Interviewer: A phenylalanine on one of the target's helices stands out at this site, with the binder's isoleucines and a tyrosine resting against it. The target is a zinc finger CHC2-type domain-containing protein from Thiomonas, and the binder is a 67-residue minibinder.

The target sequence is: MMPTRSRVPPAKSRAALLSQKPLGRFDRSLLPDPAEFYSRELGTLKGCGAWRDAVCPFHNDTKPSLRVKLETGAWHCFVCGEGGGDVLAFHRRKTGQSFIDACKSLGCWVEG

The starting design is: MKYREIFKKYKPKNKEEMKKVLKKVLKEYAKSPEEQLLIIEEFYTEFGSKATDVIEEAQQELEKEEQ

In silico complex, binder last:
Amino acid sequence: MMPTRSRVPPAKSRAALLSQKPLGRFDRSLLPDPAEFYSRELGTLKGCGAWRDAVCPFHNDTKPSLRVKLETGAWHCFVCGEGGGDVLAFHRRKTGQSFIDACKSLGCWVEG
Amino acid sequence: MKYREIFKKYKPKNKEEMKKVLKKVLKEYAKSPEEQLLIIEEFYTEFGSKATDVIEEAQQELEKEEQ
């Protein structure tokens, strides 16, 4: 039986709840590699070295204005100002998903 | 987003302070597993990519503290 969003489990054990693991957890080691992720999401990544350039999906542009850092997944568009510090932030911005749902989509949420 | 406002009031300046605030809010407000997830969700929303290491470490530390 799945709880509805308006249902809270009985507080049968407040102290035990505080000692329990959460329903799931975030695992950073399971985040996709930024190079693989951005190639899949953006197509051809231009340049060589730590930063690559791609056409930004967050505004209408045909010139590469989005910069992605392959080491960290950081990304920034110098035209529209969108940016984030990792692939998770990019995925959330592109899809509108919550943090938890984005983690599940990217494979870095471990069920409890 | 009620937890984001709490996080804004604390104004943590670094990852160690962020971790202390997250643990404090989880201990004080997580009345259910669902509320625990909501707190984590709003924490990431407030702090972005800086939060990822902090969330992982806070979860691990809280588990150890219950032993």

What kind of evidence do we have?

Designer: Every structure is a computed model of the pair, and every outcome is predicted from it rather than measured. Each step is compared with the baseline, the best design so far.

Interviewer: What does Lys27Tyr do, in the binder's helix 2?

Designer: Predicted binding is essentially unchanged. The lysine only grazes target Leu18, while the tyrosine lies against both Arg14 and Leu18. The added contact brings no evident benefit, so Lys27 stays.

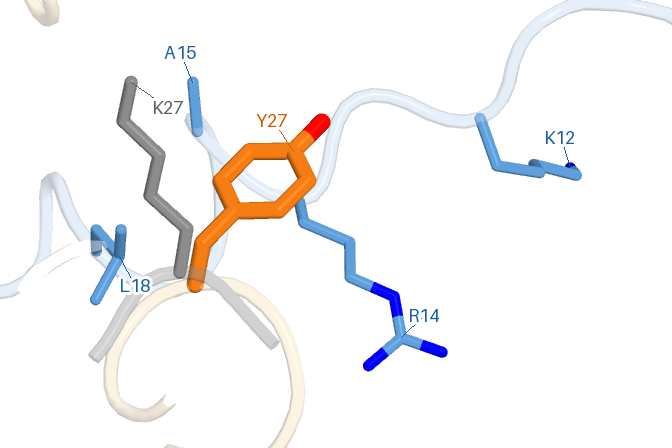
Lys27Tyr beside target Arg14 and Leu18, with the old side chain gray, the new one orange and target residues blue. The close-ups each come from a single predicted structure, whose polar contacts are dashed; the description keeps to bonds found in a majority of the models.

Interviewer: And Thr52Glu with Glu63Gln, both in helix 4?

Designer: Predicted binding is reduced. In the baseline, Thr52 rests on target Phe26 and Arg28, and Glu63 forms a salt bridge with target Arg25. The variant cannot be placed reliably, so the added charge, the removed charge or both could be responsible.

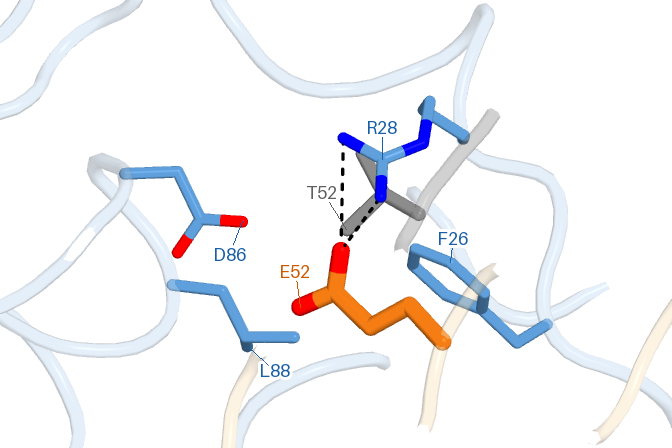
Thr52Glu with target Phe26, Arg28, Asp86 and Leu88.

Interviewer: What about Tyr44Leu in helix 3, together with Thr52Trp?

Designer: The modelled interface deteriorates sharply. Binder Tyr44 normally lies against target Leu88, Arg92 and Phe99. Leucine removes its aromatic ring while tryptophan adds bulk at 52, but no dependable arrangement emerges to show which matters more.

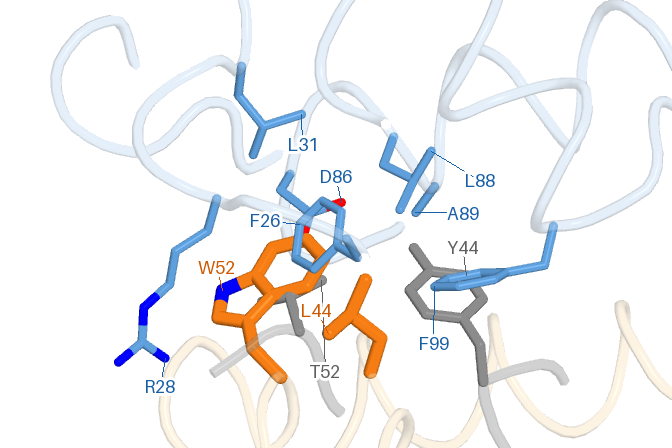
Thr52Trp and Tyr44Leu with target Phe26, Arg28, Leu88 and Phe99.

Interviewer: Suppose Thr52Trp comes with Ser49Tyr instead?

Designer: Predicted binding is again greatly reduced. Ser49, in the binder's helix 4, hydrogen-bonds to target Asp86 and to the backbone of the Gly85 and Asp86 loop. Large rings may not fit so close to the target, though the variant's position is too uncertain to confirm that.

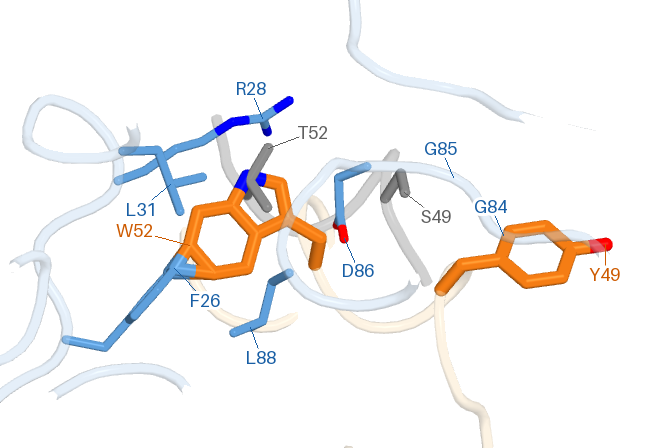
Thr52Trp and Ser49Tyr with target Phe26, Arg28, Gly85 and Asp86.

Interviewer: How does Glu56Ser fare, further along helix 4?

Designer: The modelled interface improves. The glutamate sits near target Asp27, negative beside negative, whereas serine is neutral and settles against target Phe26. Binder Ile55 also gains contact with Phe26, and binder Leu37 with target Ile100. Relief of charge repulsion is a likely reason, and Ser56 enters the baseline.

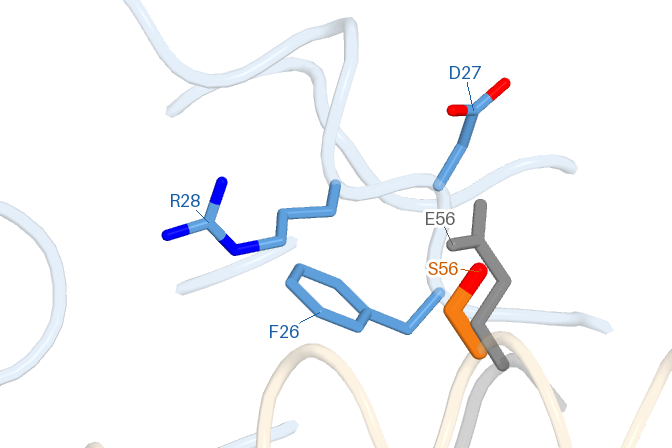
Glu56Ser with target Phe26, Asp27 and Arg28.

Interviewer: What follows from Lys31Tyr, in a loop, plus Glu41Gln in helix 3?

Designer: Predicted binding is reduced. Tyr31 reaches target Val8 and Pro9, where the lysine has no lasting partner. But Gln41 only touches target Phe99, giving up the glutamate's salt bridge to Arg92 and its hydrogen bonds to the backbone of Phe99 and Ile100. The binder also moves. Those losses may outweigh the new contact, although the changes are not separated.

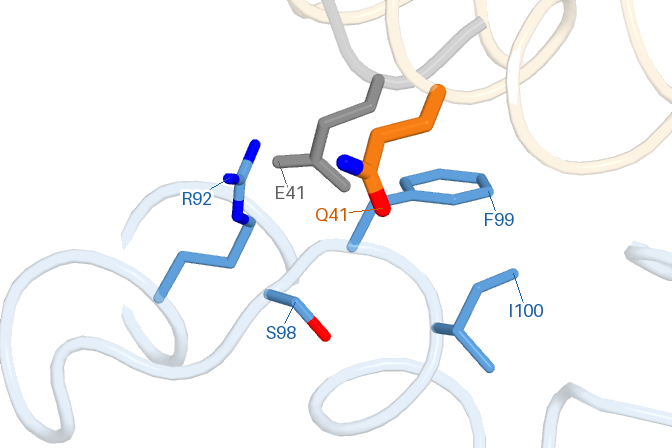
Glu41Gln with target Arg92, Ser98, Phe99 and Ile100.

Interviewer: And Thr45Glu in helix 3, with Thr52Leu?

Designer: Predicted binding is greatly improved, and both changes join the baseline. Thr52 at this point touches only target Phe26, while leucine spans Phe26, Arg28 and Asp86. Binder Ser56 adds a hydrogen bond to the Arg28 backbone. Position 45 merely brushes target Arg92 before and after. The contacts suggest fuller packing at 52, but the gain belongs to the pair.

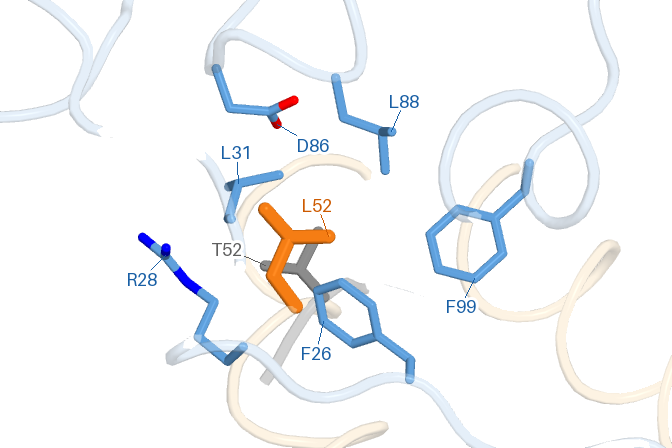
Thr52Leu with target Phe26, Arg28, Leu31 and Asp86.

Interviewer: What if Leu52Thr is combined with Ser56Asp?

Designer: The modelled interface deteriorates. Threonine retreats to touching target Phe26 alone. Asp56 gains a salt bridge with target Arg28 but returns a negative charge to the neighborhood of Asp27. Thinner packing and renewed repulsion may both contribute.

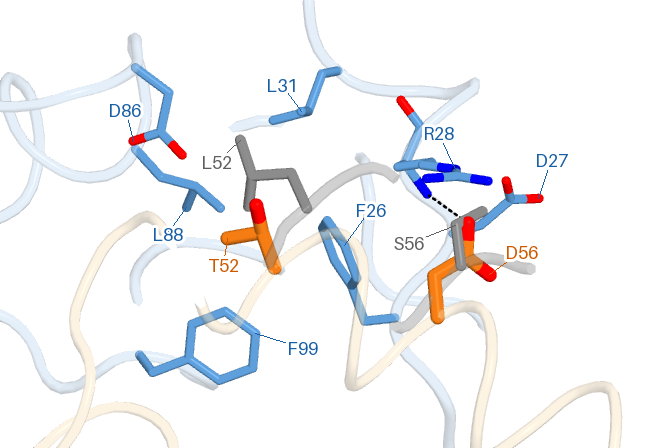
Ser56Asp and Leu52Thr with target Phe26, Asp27, Arg28 and Asp86.

Interviewer: And Leu52Val by itself?

Designer: That step greatly reduces predicted binding. Valine keeps target Phe26 but loses Arg28 and Asp86, and binder Tyr44 loses its hold on target Asp86 and Leu88. Being hydrophobic is apparently not enough here, and leucine's extra reach seems to matter.

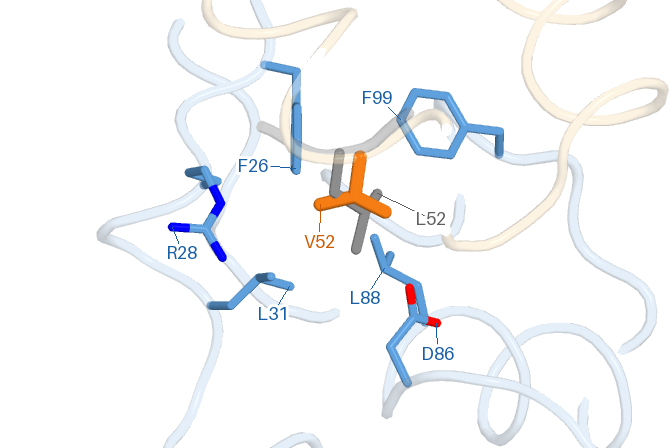
Leu52Val with target Phe26, Arg28, Asp86 and Leu88.

Interviewer: How do Ile40Val and Tyr44Val do together in helix 3?

Designer: The modelled interface deteriorates badly. Both valines still touch target Phe99, but Val44 lacks the tyrosine's hydrogen bond to Asp86 and its contacts with Leu88 and Arg92. The visible losses point toward position 44 without clearing the change at 40.

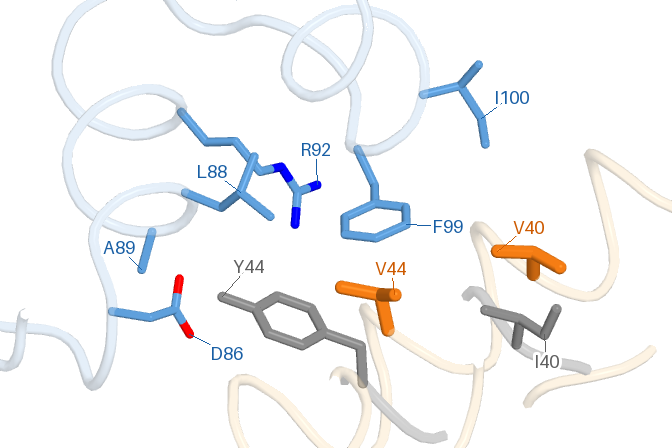
Tyr44Val and Ile40Val with target Asp86, Leu88, Arg92 and Phe99.

Interviewer: What happens with Leu52Tyr?

Designer: Predicted binding is much reduced. Leucine fits against target Phe26, Arg28 and Asp86, whereas the tyrosine variant has no trustworthy placement. A long, rigid ring may be more than the space accepts, just as valine appears to be too little.

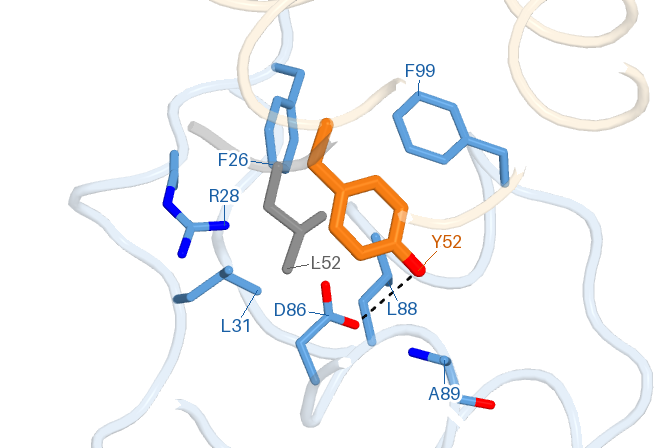
Leu52Tyr with target Phe26, Arg28, Asp86 and Phe99.

Interviewer: And Tyr44Phe?

Designer: The modelled interface deteriorates severely. Phenylalanine still lies on target Arg92 and Phe99, but the Asp86 hydrogen bond and the Leu88 contact disappear, and the binder shifts. Since only a hydroxyl is removed, that group probably helps fix the ring in place.

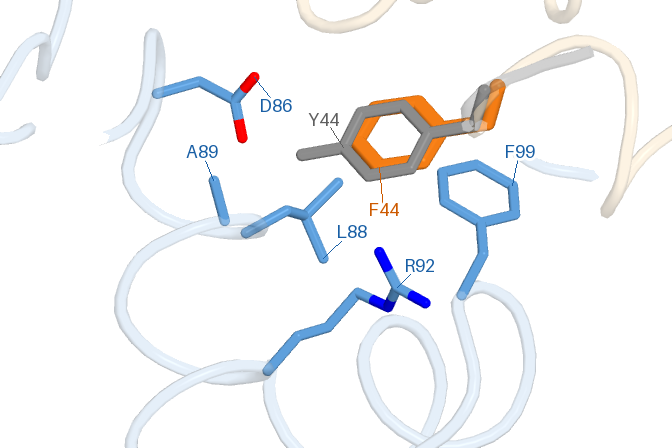
Tyr44Phe with target Asp86, Leu88, Arg92 and Phe99.

Interviewer: What about Tyr44Asp alongside Leu52Ile?

Designer: Predicted binding is reduced by a wide margin. The complex is too uncertain for new contacts to be read. Aspartate would replace a hydrogen-bond donor to target Asp86 with a like charge, and isoleucine branches closer to the backbone than leucine. Either could hurt.

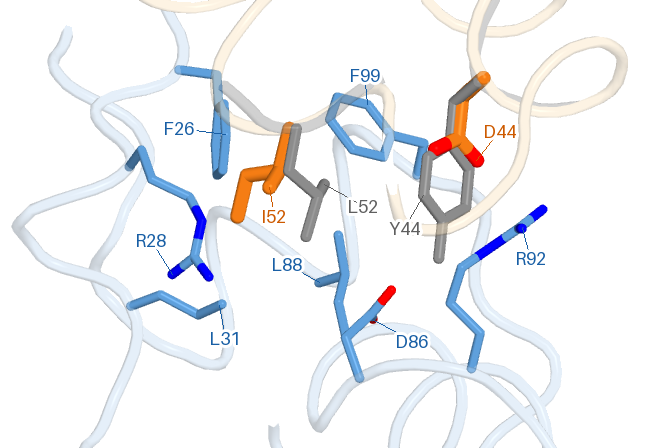
Leu52Ile and Tyr44Asp, overlaid on the earlier design's pose, with target Phe26, Arg28, Asp86 and Phe99.

Interviewer: How does Pro33Gly turn out, in helix 3?

Designer: It leaves predicted binding about the same. Proline rests on target Gln20, Lys21 and Leu23, while glycine only skims Lys21, Pro22 and Leu23. Binder Glu41 regains a hydrogen bond to the target's Ile100 backbone. Close packing at 33 seems dispensable, but the baseline keeps proline.

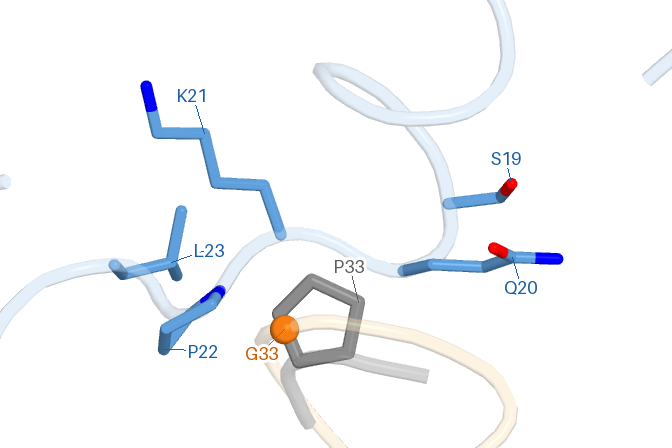
Pro33Gly with target Gln20, Lys21, Pro22 and Leu23.

Interviewer: And Pro33Leu, paired with Ile55Phe in helix 4?

Designer: The modelled interface deteriorates. Leu33 touches target Leu17 and Leu23, and Phe55 keeps the isoleucine's partners, target Phe26 and Phe99. However, the binder repositions, and its Leu52 and Ser56 lose contacts with target Arg28. The added bulk may push helix 4 out of place, though neither change can be singled out.

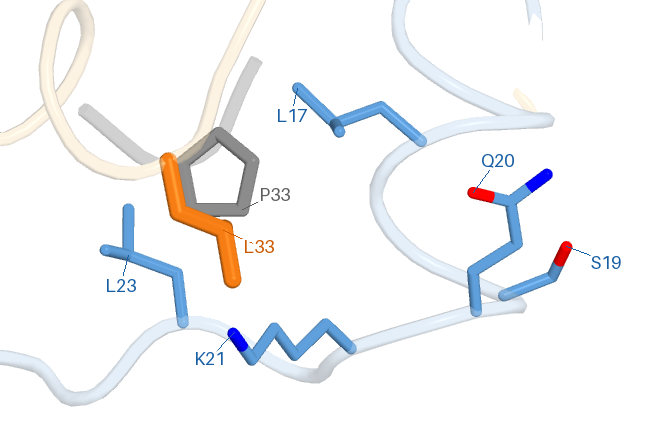
Pro33Leu with target Leu17, Gln20, Lys21 and Leu23.

Interviewer: What does Leu52Glu do?

Designer: Predicted binding is sharply reduced. Glutamate touches target Phe26 and Leu88 and forms a salt bridge with Arg28, but it also approaches the negative Asp86. The binder shifts, and its Tyr44 loses the hydrogen bond to that aspartate. The new ion pair apparently cannot pay for the disruption.

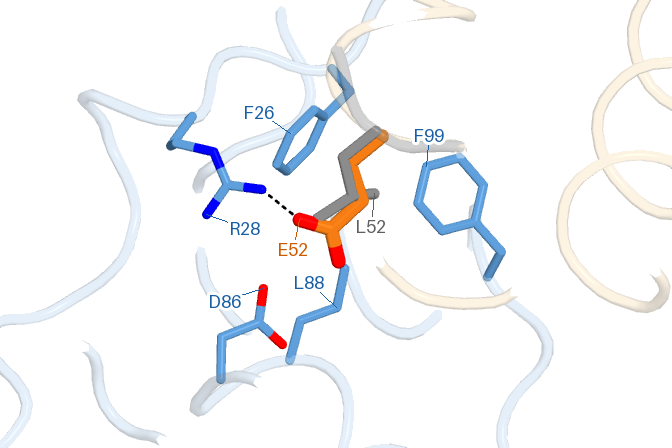
Leu52Glu, with the old binder overlaid on the new pose, beside target Phe26, Arg28, Asp86 and Leu88.

Interviewer: What about Tyr29Asn, in helix 2?

Designer: Predicted binding is improved, and Asn29 is carried forward. Neither residue makes a persistent contact with the target. Elsewhere, binder Leu37 leaves target Trp109, binder Ile55 leaves Phe99, and binder Glu41 loses its salt bridge to Arg92. The contacts do not explain this gain.

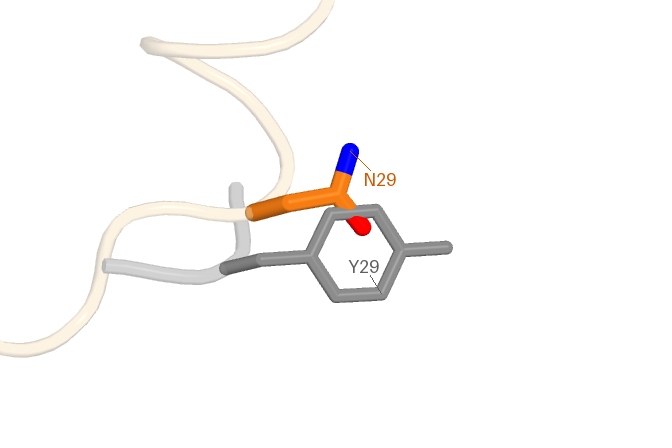
Tyr29Asn, with no target residue near enough to be drawn.

Interviewer: And Tyr44Trp?

Designer: The modelled interface deteriorates greatly. Tryptophan lies against target Ala89, Arg92 and Phe99, but gives up the Leu88 contact and the tyrosine's hydrogen bonds to Asp86 and the Ala89 backbone. Binder Glu41 and Ser49 gain polar contacts, which seemingly cannot make up for a well-placed hydroxyl.

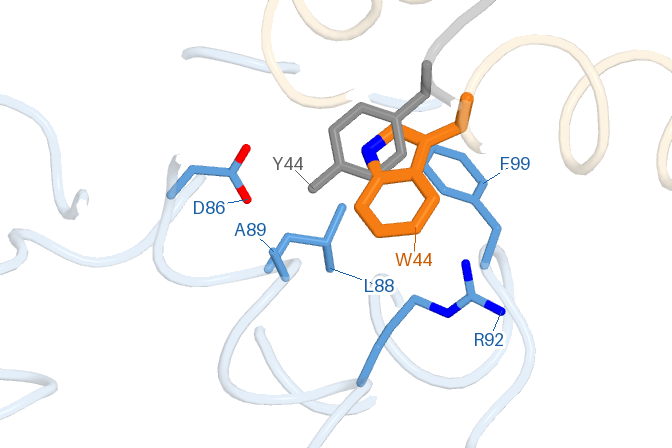
Tyr44Trp with target Asp86, Leu88, Ala89, Arg92 and Phe99.

Interviewer: Which design comes out best overall?

Designer: The one carrying Tyr29Asn, Thr45Glu, Thr52Leu and Glu56Ser. Its predicted binding is greatly improved over the start, and its interface is modelled with confidence.

Its sequence is: MKYREIFKKYKPKNKEEMKKVLKKVLKENAKSPEEQLLIIEEFYEEFGSKALDVISEAQQELEKEEQ

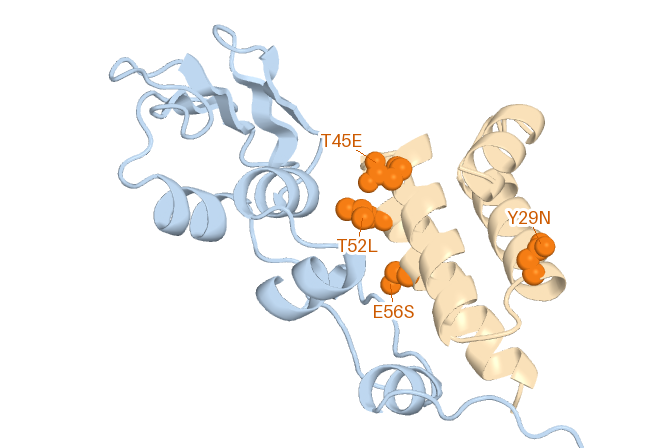
The whole final complex, with the target pale blue, the binder pale orange and side chains that differ from the start as orange spheres.

Interviewer: So what does this target want from a binder?

Designer: The predictions favor an interface carried by helices 3 and 4, with the clearest demands at binder positions 44, 52 and 56. At 44 they favor tyrosine, whose ring covers target Leu88 and Phe99 while its hydroxyl reaches Asp86. At 52 they favor leucine, uncharged and sized to span target Phe26, Arg28 and Asp86. At 56, a small, neutral serine suits the target's backbone at Phe26 and Arg28.

Around these, binder Leu37, Ile40 and Ile55 supply hydrophobic contact, while binder Glu45, Asp53 and Glu63 pair with target Arg92, Arg28 and Arg25 respectively, though no step isolates their value. Glu41 and the small Ser49 also look worth keeping, on the evidence of paired changes only.

The predictions argue against replacing Tyr44, even with another aromatic residue, and against shorter or ring-bearing side chains at 52. They also disfavor acids at 52 and 56, where a charge that reaches target Arg28 comes close to Asp86 or Asp27 as well.